The target is a type III toxin-antitoxin system toxin of the ToxN/AbiQ family, from Enterococcus.

Target sequence: MDRLQLFEIEPTYIDFLKQYDDKIPNHDYDTHDKLYCGVVLIINDLKYLVPLSSFNKRQATNLLIRDRTRNNRVIASLRFCFMIPVLDEVIKIKDFSEETDTNYVALLSKELRYCRTHANEIYAKALEVYSFGTDETHPQYINCCKFKVLE

Starting minibinder sequence: SRKARSKRALEKLKRKNPELYKQVRKLKERFRRREGLEKNAKKLVKKIEKAGGESKKTAVPYLFYIFPAILPPSAAIRLFSFLMRLLRSSSSS

A model of the two together, with the target as the first chain:
Amino acid sequence: MDRLQLFEIEPTYIDFLKQYDDKIPNHDYDTHDKLYCGVVLIINDLKYLVPLSSFNKRQATNLLIRDRTRNNRVIASLRFCFMIPVLDEVIKIKDFSEETDTNYVALLSKELRYCRTHANEIYAKALEVYSFGTDETHPQYINCCKFKVLE
Amino acid sequence: SRKARSKRALEKLKRKNPELYKQVRKLKERFRRREGLEKNAKKLVKKIEKAGGESKKTAVPYLFYIFPAILPPSAAIRLFSFLMRLLRSSSSS
């Protein structure tokens, strides 16, 4: 798979998917658009992207992003239970040069670097959580988006 | 409500593009009979691709509500994503 990137997803596409599954995260946040890490999994030519979140608690279905230069402080999480399928038509790579907030650019750079240096762990977690969300008997099934329905 | 938004979108389409409205009505009728839904949705998207930009803008809000109701998710996602790309292309002209 290609190197991991941060993506934006078309808001209308997110609203379209929410008609199938209300667990899909909203595309609007206070000051910045929702970002996704991908491509973490490909099923039937659909690419899966994982939302980045400020949610900072450990769960079986997430990975915490930490900043080693600040005492391993949690700076974000990847929430795999909410990963969503996309096609290239509805995504674009986040362009950091368009951002004027230098603190935000520094944060995004740390998150992207973490994703790239931990890519194998991210791919493995994506497969693991995909199996949770496709197995109706699994305790985490109800917490995941309906992956099979969306395919 | 979703039904009310869908009805308003369909009424706007009827005024703006009666021919495309007829094609949308044919798809809705085939849904009731469960006949060739994906094949007919693909034909409709091809007609929208050939249509002018205004027709694309009036049809997409209605298809936003119809495609989830009549198509398997994989087909709906692919067709709607293509329609969104067409809207971006037409807005540059």
């Amino acid at each position: 798979m290609d190197r991991l990137q941060l993506f934006e997803i078309e808001p209308t596409y997110i609203d379209f998917l929410k008609q199938y599954d209300d667990k899909i995260p909203n595309h609007d946040y206070d000051t910045h658009d929702k970002l996704y890490c991908g491509v973490v999994l490909i099923i039937n030519d659909l690419k899966y992207l994982v939302p980045l979140s400020s949610f900072n608690k450990r769960q079986a279905t997430n990975l915490l992003i930490r900043d080693r230069t600040r005492n391993n402080r949690v700076i974000a999480s990847l929430r795999f239970c909410f990963m969503i399928p996309v096609l290239d038509e509805v995504i674009k790579i986040k362009d950091f040069s368009e951002e004027t907030d230098t603190n935000y650019v520094a944060l995004l750079s740390k998150e992207l670097r973490y994703c790239r240096t931990h890519a194998n762990e991210i791919y493995a977690k994506a497969l693991e959580v995909y199996s949770f969300g496709t197995d109706e008997t699994h305790p985490q099934y109800i917490n995941c988006c309906k992956f099979k329905v969306l395919e | 409500s979703r039904k009310a938004r869908s009805k308003r979108a369909l009424e706007k389409l009827k005024r703006k593009n009666p021919e495309l409205y007829k094609q949308v009505r044919k798809l809705k009728e085939r849904f009731r009979r469960r006949e060739g839904l994906e094949k007919n949705a693909k034909k409709l998207v091809k007609k929208i691709e050939k249509a002018g930009g205004e027709s694309k803008k009036t049809a997409v809000p209605y298809l936003f509500y119809i495609f989830p109701a009549i198509l398997p998710p994989s087909a709906a996602i692919r067709l709607f994503s293509f329609l969104m790309r067409l809207l971006r292309s037409s807005s540059s002209s």

Every structure and binding effect we discuss comes from computation, with nothing measured in the lab.

## Variant 1: positions 74 and 76

We begin with the starting design as our reference and change binder Ser74 to Arg and Ala76 to Met. Predicted binding is weaker. In the reference, both sit in helix 5, where Ser74 hydrogen-bonds to the backbone of target Glu151 and Ala76 rests against target Phe16. The variant has no reliable placement on the target. Longer side chains may crowd these spots, though we cannot tell which substitution matters.

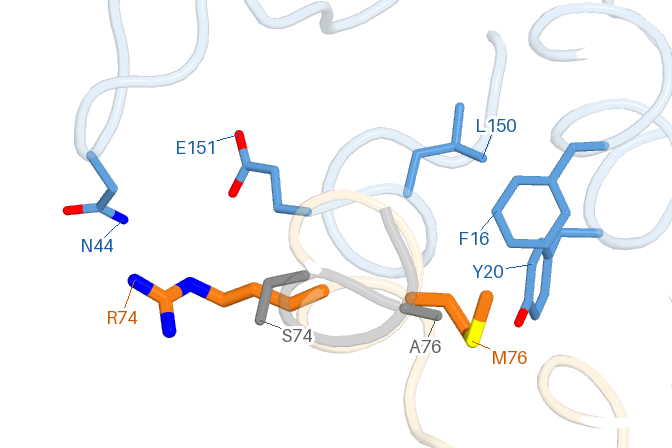
Ser74 to Arg and Ala76 to Met, with old side chains in gray, new ones in orange, and target residues, including Phe16 and Glu151, in blue. Only one of the repeated predictions is pictured each time, with dashes for its possible hydrogen bonds; the text follows the consensus of the predictions, so the two can differ.

## Variant 2: positions 64, 67 and 81

Next come Phe64 to Val, Phe67 to Arg and Ser81 to Asn, which together are predicted to be harmful. Both phenylalanines extend from binder helix 4 onto target Phe16, and Phe64 also meets target Thr12, Asp15 and Gln19. Binder Ser81 only brushes the surface. Lost hydrophobic cover is a plausible cause, but the new complex is too uncertain to confirm it.

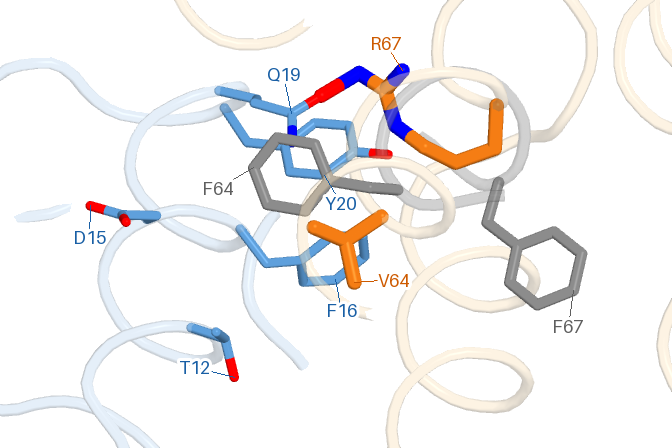
Phe64 to Val and Phe67 to Arg, beside target Asp15, Phe16 and Gln19.

## Variant 3: position 38

With Glu38 to Arg, in helix 3, the design is expected to be a stronger binder. The glutamate has no lasting contact with the target, whereas the arginine forms a salt bridge with target Glu89. Reversing the charge probably turns a repulsion into an attraction. Elsewhere, binder Arg78 gains a salt bridge with target Asp45, binder Ile77 trades target Tyr13 for Phe16, and binder Met84 leaves target Val90. This variant becomes the reference.

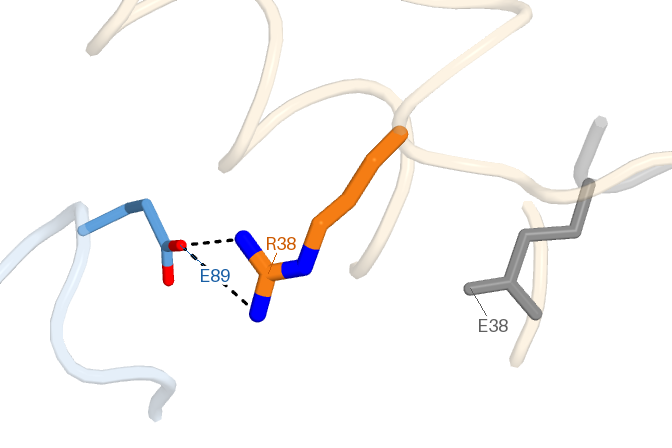
Glu38 to Arg near target Glu89, with the old binder laid onto the new pose.

## Variant 4: position 84

Now take Met84 to Leu on its own. Predicted binding is much weaker. The methionine, in helix 5, lies against target Thr12 and Tyr13, and with leucine no convincing bound arrangement emerges. These are hydrophobic side chains of similar size, and the contacts do not explain so large an effect.

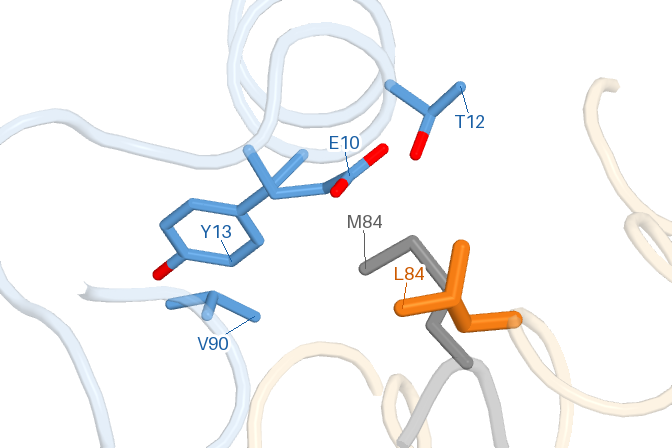
Met84 to Leu, among target Glu10, Thr12, Tyr13 and Val90.

## Variant 5: positions 68, 80 and 81

Combining Pro68 to Val, Phe80 to Lys and Ser81 to Val is predicted to be very harmful. In the reference, binder Pro68 nestles against target Phe16 and Tyr20, while binder Phe80 covers target Thr12 and Phe16. The variant cannot be placed with confidence. Lysine would bring a charge onto a largely nonpolar patch, but either valine could also contribute.

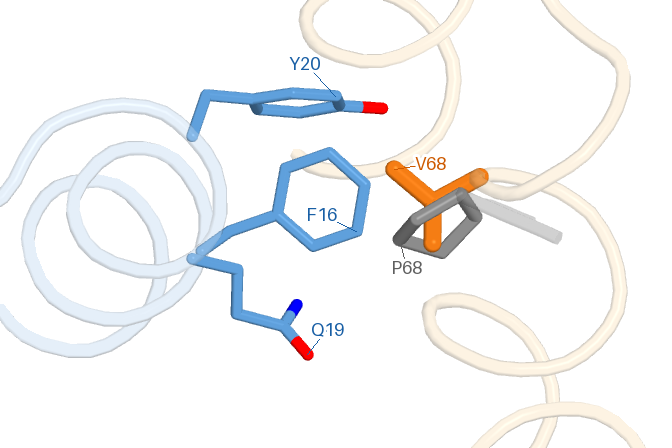
Pro68 to Val near target Phe16, Gln19 and Tyr20, with the variant laid onto the reference pose.

## Variant 6: positions 68, 73 and 81

Here we have Pro68 to Met, Pro73 to Met and Ser81 to His. This is expected to be a much weaker binder. Both prolines touch target Tyr20 in the reference, and Pro73 also reaches target Val149. Flexible methionines may loosen the junction of binder helices 4 and 5, or histidine may be too bulky beside target Tyr13. Without a dependable model of the complex, both ideas remain open.

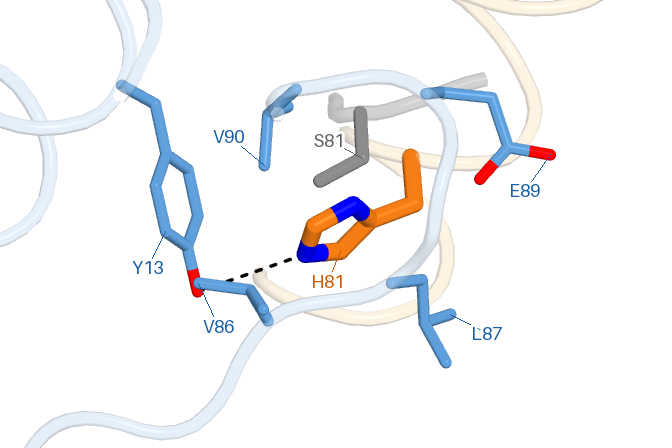
Ser81 to His, with target Tyr13, Leu87, Glu89 and Val90.

## Variant 7: positions 40, 73 and 84

The substitutions are Asn40 to Ile, Pro73 to Arg and Met84 to Leu, and predicted binding is much stronger. All three go into the new reference.

Their partners stay the same. Binder Arg73 lies against target Tyr20 and Val149, binder Leu84 meets target Thr12 and Tyr13, and position 40, in helix 3, has no consistent target contact before or after. Nearby, binder Ile77 regains target Tyr13, while binder Ser74 and Arg78 lose their packing against target Glu151 and Leu46, respectively.

These shifts do not readily explain the gain. Notice that Met84 to Leu is predicted to be very harmful alone, so its effect appears to depend on the substitutions that accompany it.

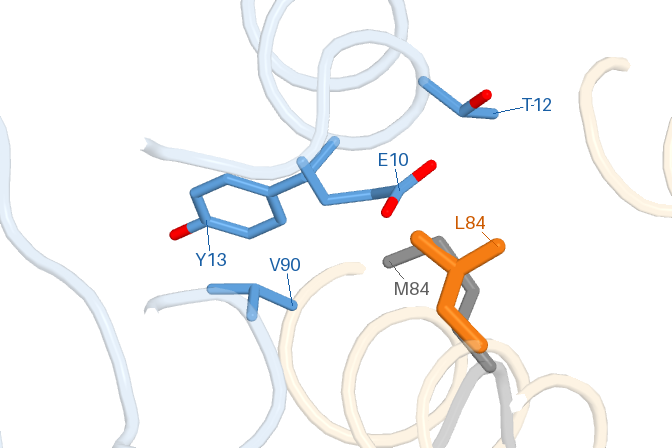
Met84 to Leu in this variant, beside target Thr12 and Tyr13.

## Variant 8: position 68

Pro68 to Trp, a single substitution in helix 4, is predicted to be very harmful. The compact proline fits against the rings of target Phe16 and Tyr20, and the tryptophan variant finds no well-defined position. The site probably favors proline's small size or its rigid backbone, which would also fit the earlier variants carrying valine and methionine here.

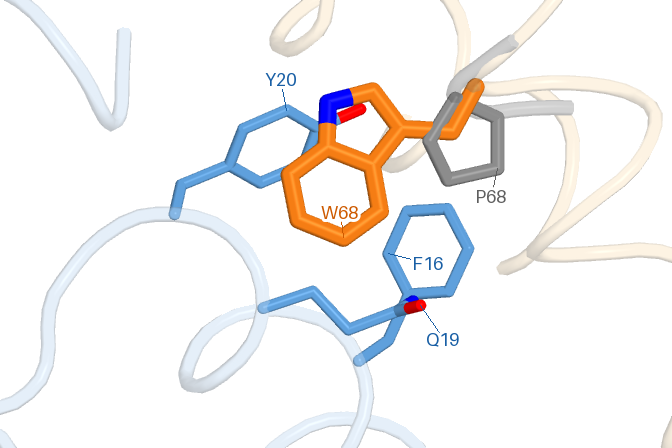
Pro68 to Trp near target Phe16 and Tyr20, with the variant laid onto the reference pose.

## Variant 9: position 76

When we change Ala76 to Asp, predicted binding is far weaker. In this reference the alanine only grazes target Phe16 and Tyr20, yet the substitution leaves the whole complex uncertain. A carboxylate beside those rings would probably shed water without finding a charged partner. Even a lightly contacting position can be selective.

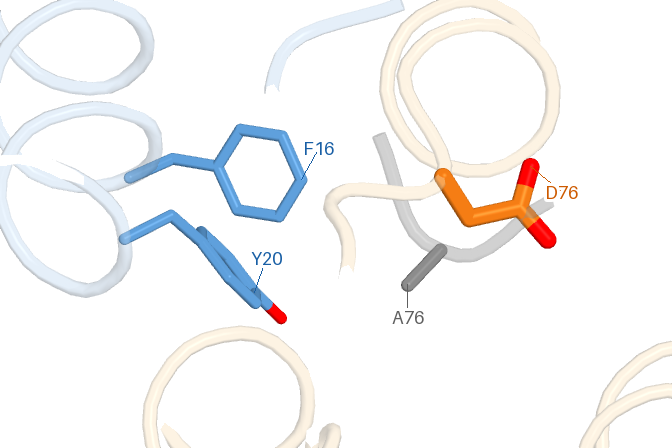
Ala76 to Asp, next to target Phe16 and Tyr20.

## Variant 10: position 38

Arg38 to Glu restores the starting residue, and the result is expected to be a much weaker binder. The salt bridge to target Glu89 disappears, and binder Phe82 loses its contact with target Leu87. We have now seen this substitution alone in both directions, and both support a preference for positive charge near target Glu89.

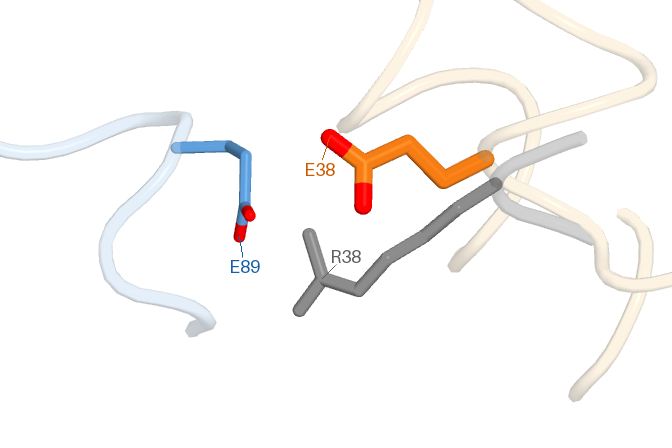
Arg38 to Glu, shown with target Glu89.

## Variant 11: positions 38 and 81

Pairing Arg38 to Phe with Ser81 to Pro is predicted to be very harmful. No trustworthy complex results, so we reason from chemistry. Phenylalanine cannot keep the salt bridge to target Glu89, and a proline in the middle of binder helix 5 may distort the helix that supplies most of the interface. Either could be responsible.

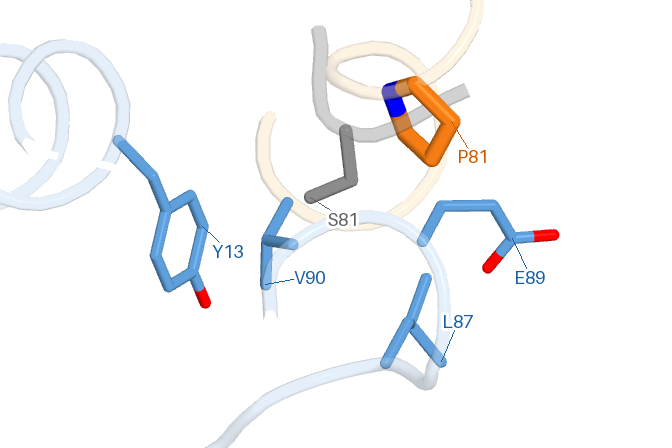
Ser81 to Pro, near target Tyr13, Leu87, Glu89 and Val90.

## Variant 12: positions 67 and 81

Phe67 to Leu together with Ser81 to Ala is predicted to be helpful. Binder Leu67 makes only glancing contact with target Phe16, less than the phenylalanine does. Binder Ala81, however, settles against target Tyr13, which the serine merely skims. Alanine is small, nonpolar and favors helices, so it may suit this site, though we cannot separate its effect from the leucine's. Both are carried forward in the reference.

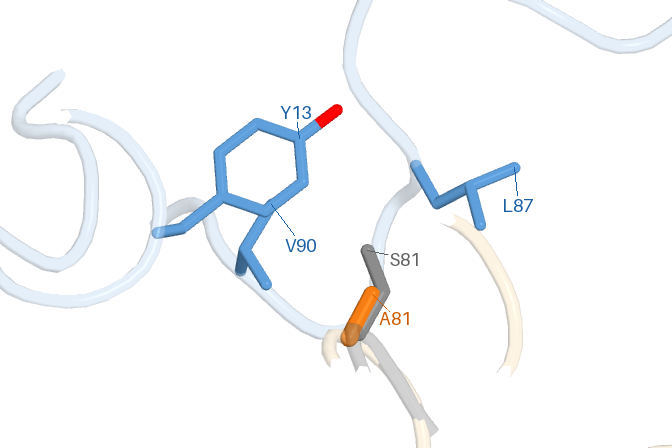
Ser81 to Ala, with target Tyr13, Leu87 and Val90.

## Variant 13: positions 54, 64 and 69

Within helix 4, we change Glu54 to Met, Phe64 to His and Ala69 to Leu. The set is predicted to be harmless, with binding about the same. Binder His64 keeps the contacts with target Phe16 and Gln19, including the backbone hydrogen bond to Gln19, and replaces packing against target Asp15 with a hydrogen bond to its backbone. Binder Leu67 engages target Phe16 more fully, while positions 54 and 69 remain without stable target contacts. One flat ring seems able to stand in for another, and the reference stays as it is.

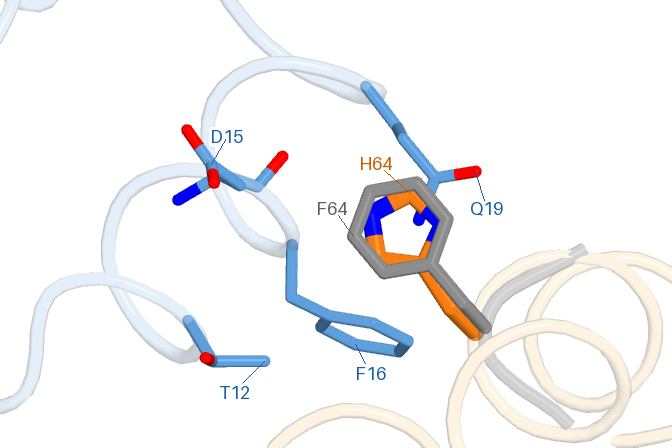
Phe64 to His, beside target Asp15, Phe16 and Gln19.

## Variant 14: positions 64, 65 and 78

With Phe64 to Trp, Tyr65 to Ala and Arg78 to Glu, predicted binding is much weaker. In the reference, binder Arg78 pairs with target Asp45 and lies along target Leu46 and Leu87, so a glutamate there would probably be repelled by the aspartate. Tryptophan may also overfill position 64, and alanine removes the tyrosine that lightly touches target Gln19. The variant's placement is unresolved, and no single cause is isolated.

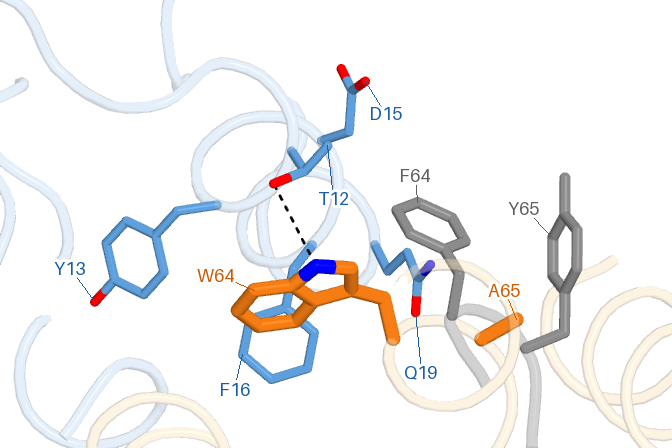
Phe64 to Trp and Tyr65 to Ala, near target Asp15, Phe16 and Gln19.

## Variant 15: positions 67, 76 and 80

A variant with Leu67 to Asn, Ala76 to Gly and Phe80 to Leu is expected to be a far weaker binder. All three binder positions border target Phe16 in the reference, and each substitution removes nonpolar surface. Glycine may also destabilize helix 5. Thinner cover around that ring is a reasonable inference, although we have no reliable structure to check it against.

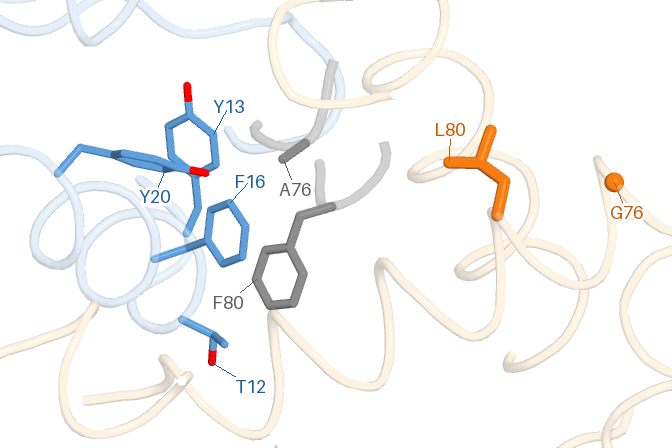
Phe80 to Leu and Ala76 to Gly near target Thr12, Phe16 and Tyr20, with the variant laid onto the reference pose.

## What the predictions favor

The best design overall is variant 12, which has a confidently modelled interface and is expected to be a much stronger binder than the start. It carries Glu38 to Arg, Asn40 to Ile, Phe67 to Leu, Pro73 to Arg, Ser81 to Ala and Met84 to Leu.

Its sequence is: SRKARSKRALEKLKRKNPELYKQVRKLKERFRRREGLRKIAKKLVKKIEKAGGESKKTAVPYLFYILPAILPRSAAIRLFAFLLRLLRSSSSS

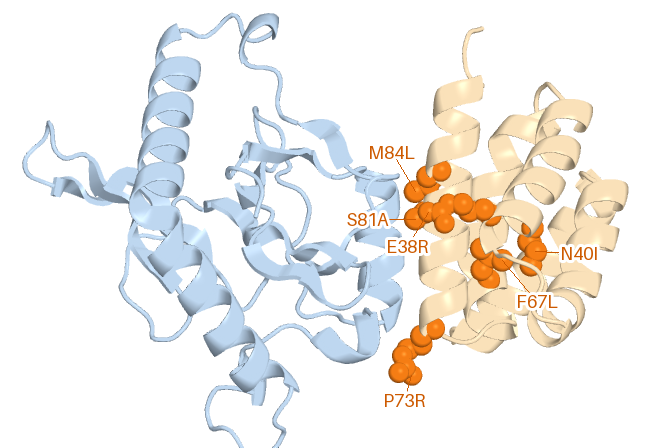
The whole final complex, with the target in pale blue, the binder in pale orange and side chains that differ from the start as orange spheres.

The predictions favor a close-fitting nonpolar face over target Tyr13, Phe16 and Tyr20. On the binder, that means large hydrophobic side chains at Ile77, Phe80 and Leu84, compact ones at Pro68, Ala76 and Ala81, and a modest ring, Phe or His, at position 64.

Around this core, they favor arginines facing the target's acids: binder Arg38 with target Glu89, Arg78 with target Asp45, and Arg88 with target Glu10. Of these, only Arg38 is tested alone. Binder Arg73 extends the interface toward target Val149, while binder Phe82 and Arg85 rest against target Glu89.

The clearest things to avoid are an acid at binder position 38 or 76 and tryptophan at 68, and Leu84 is favored only alongside Ile40 and Arg73. The combined substitutions also argue, less firmly, against an acid at 78, a larger residue or proline at 81, and stripping the hydrophobic cover from target Phe16.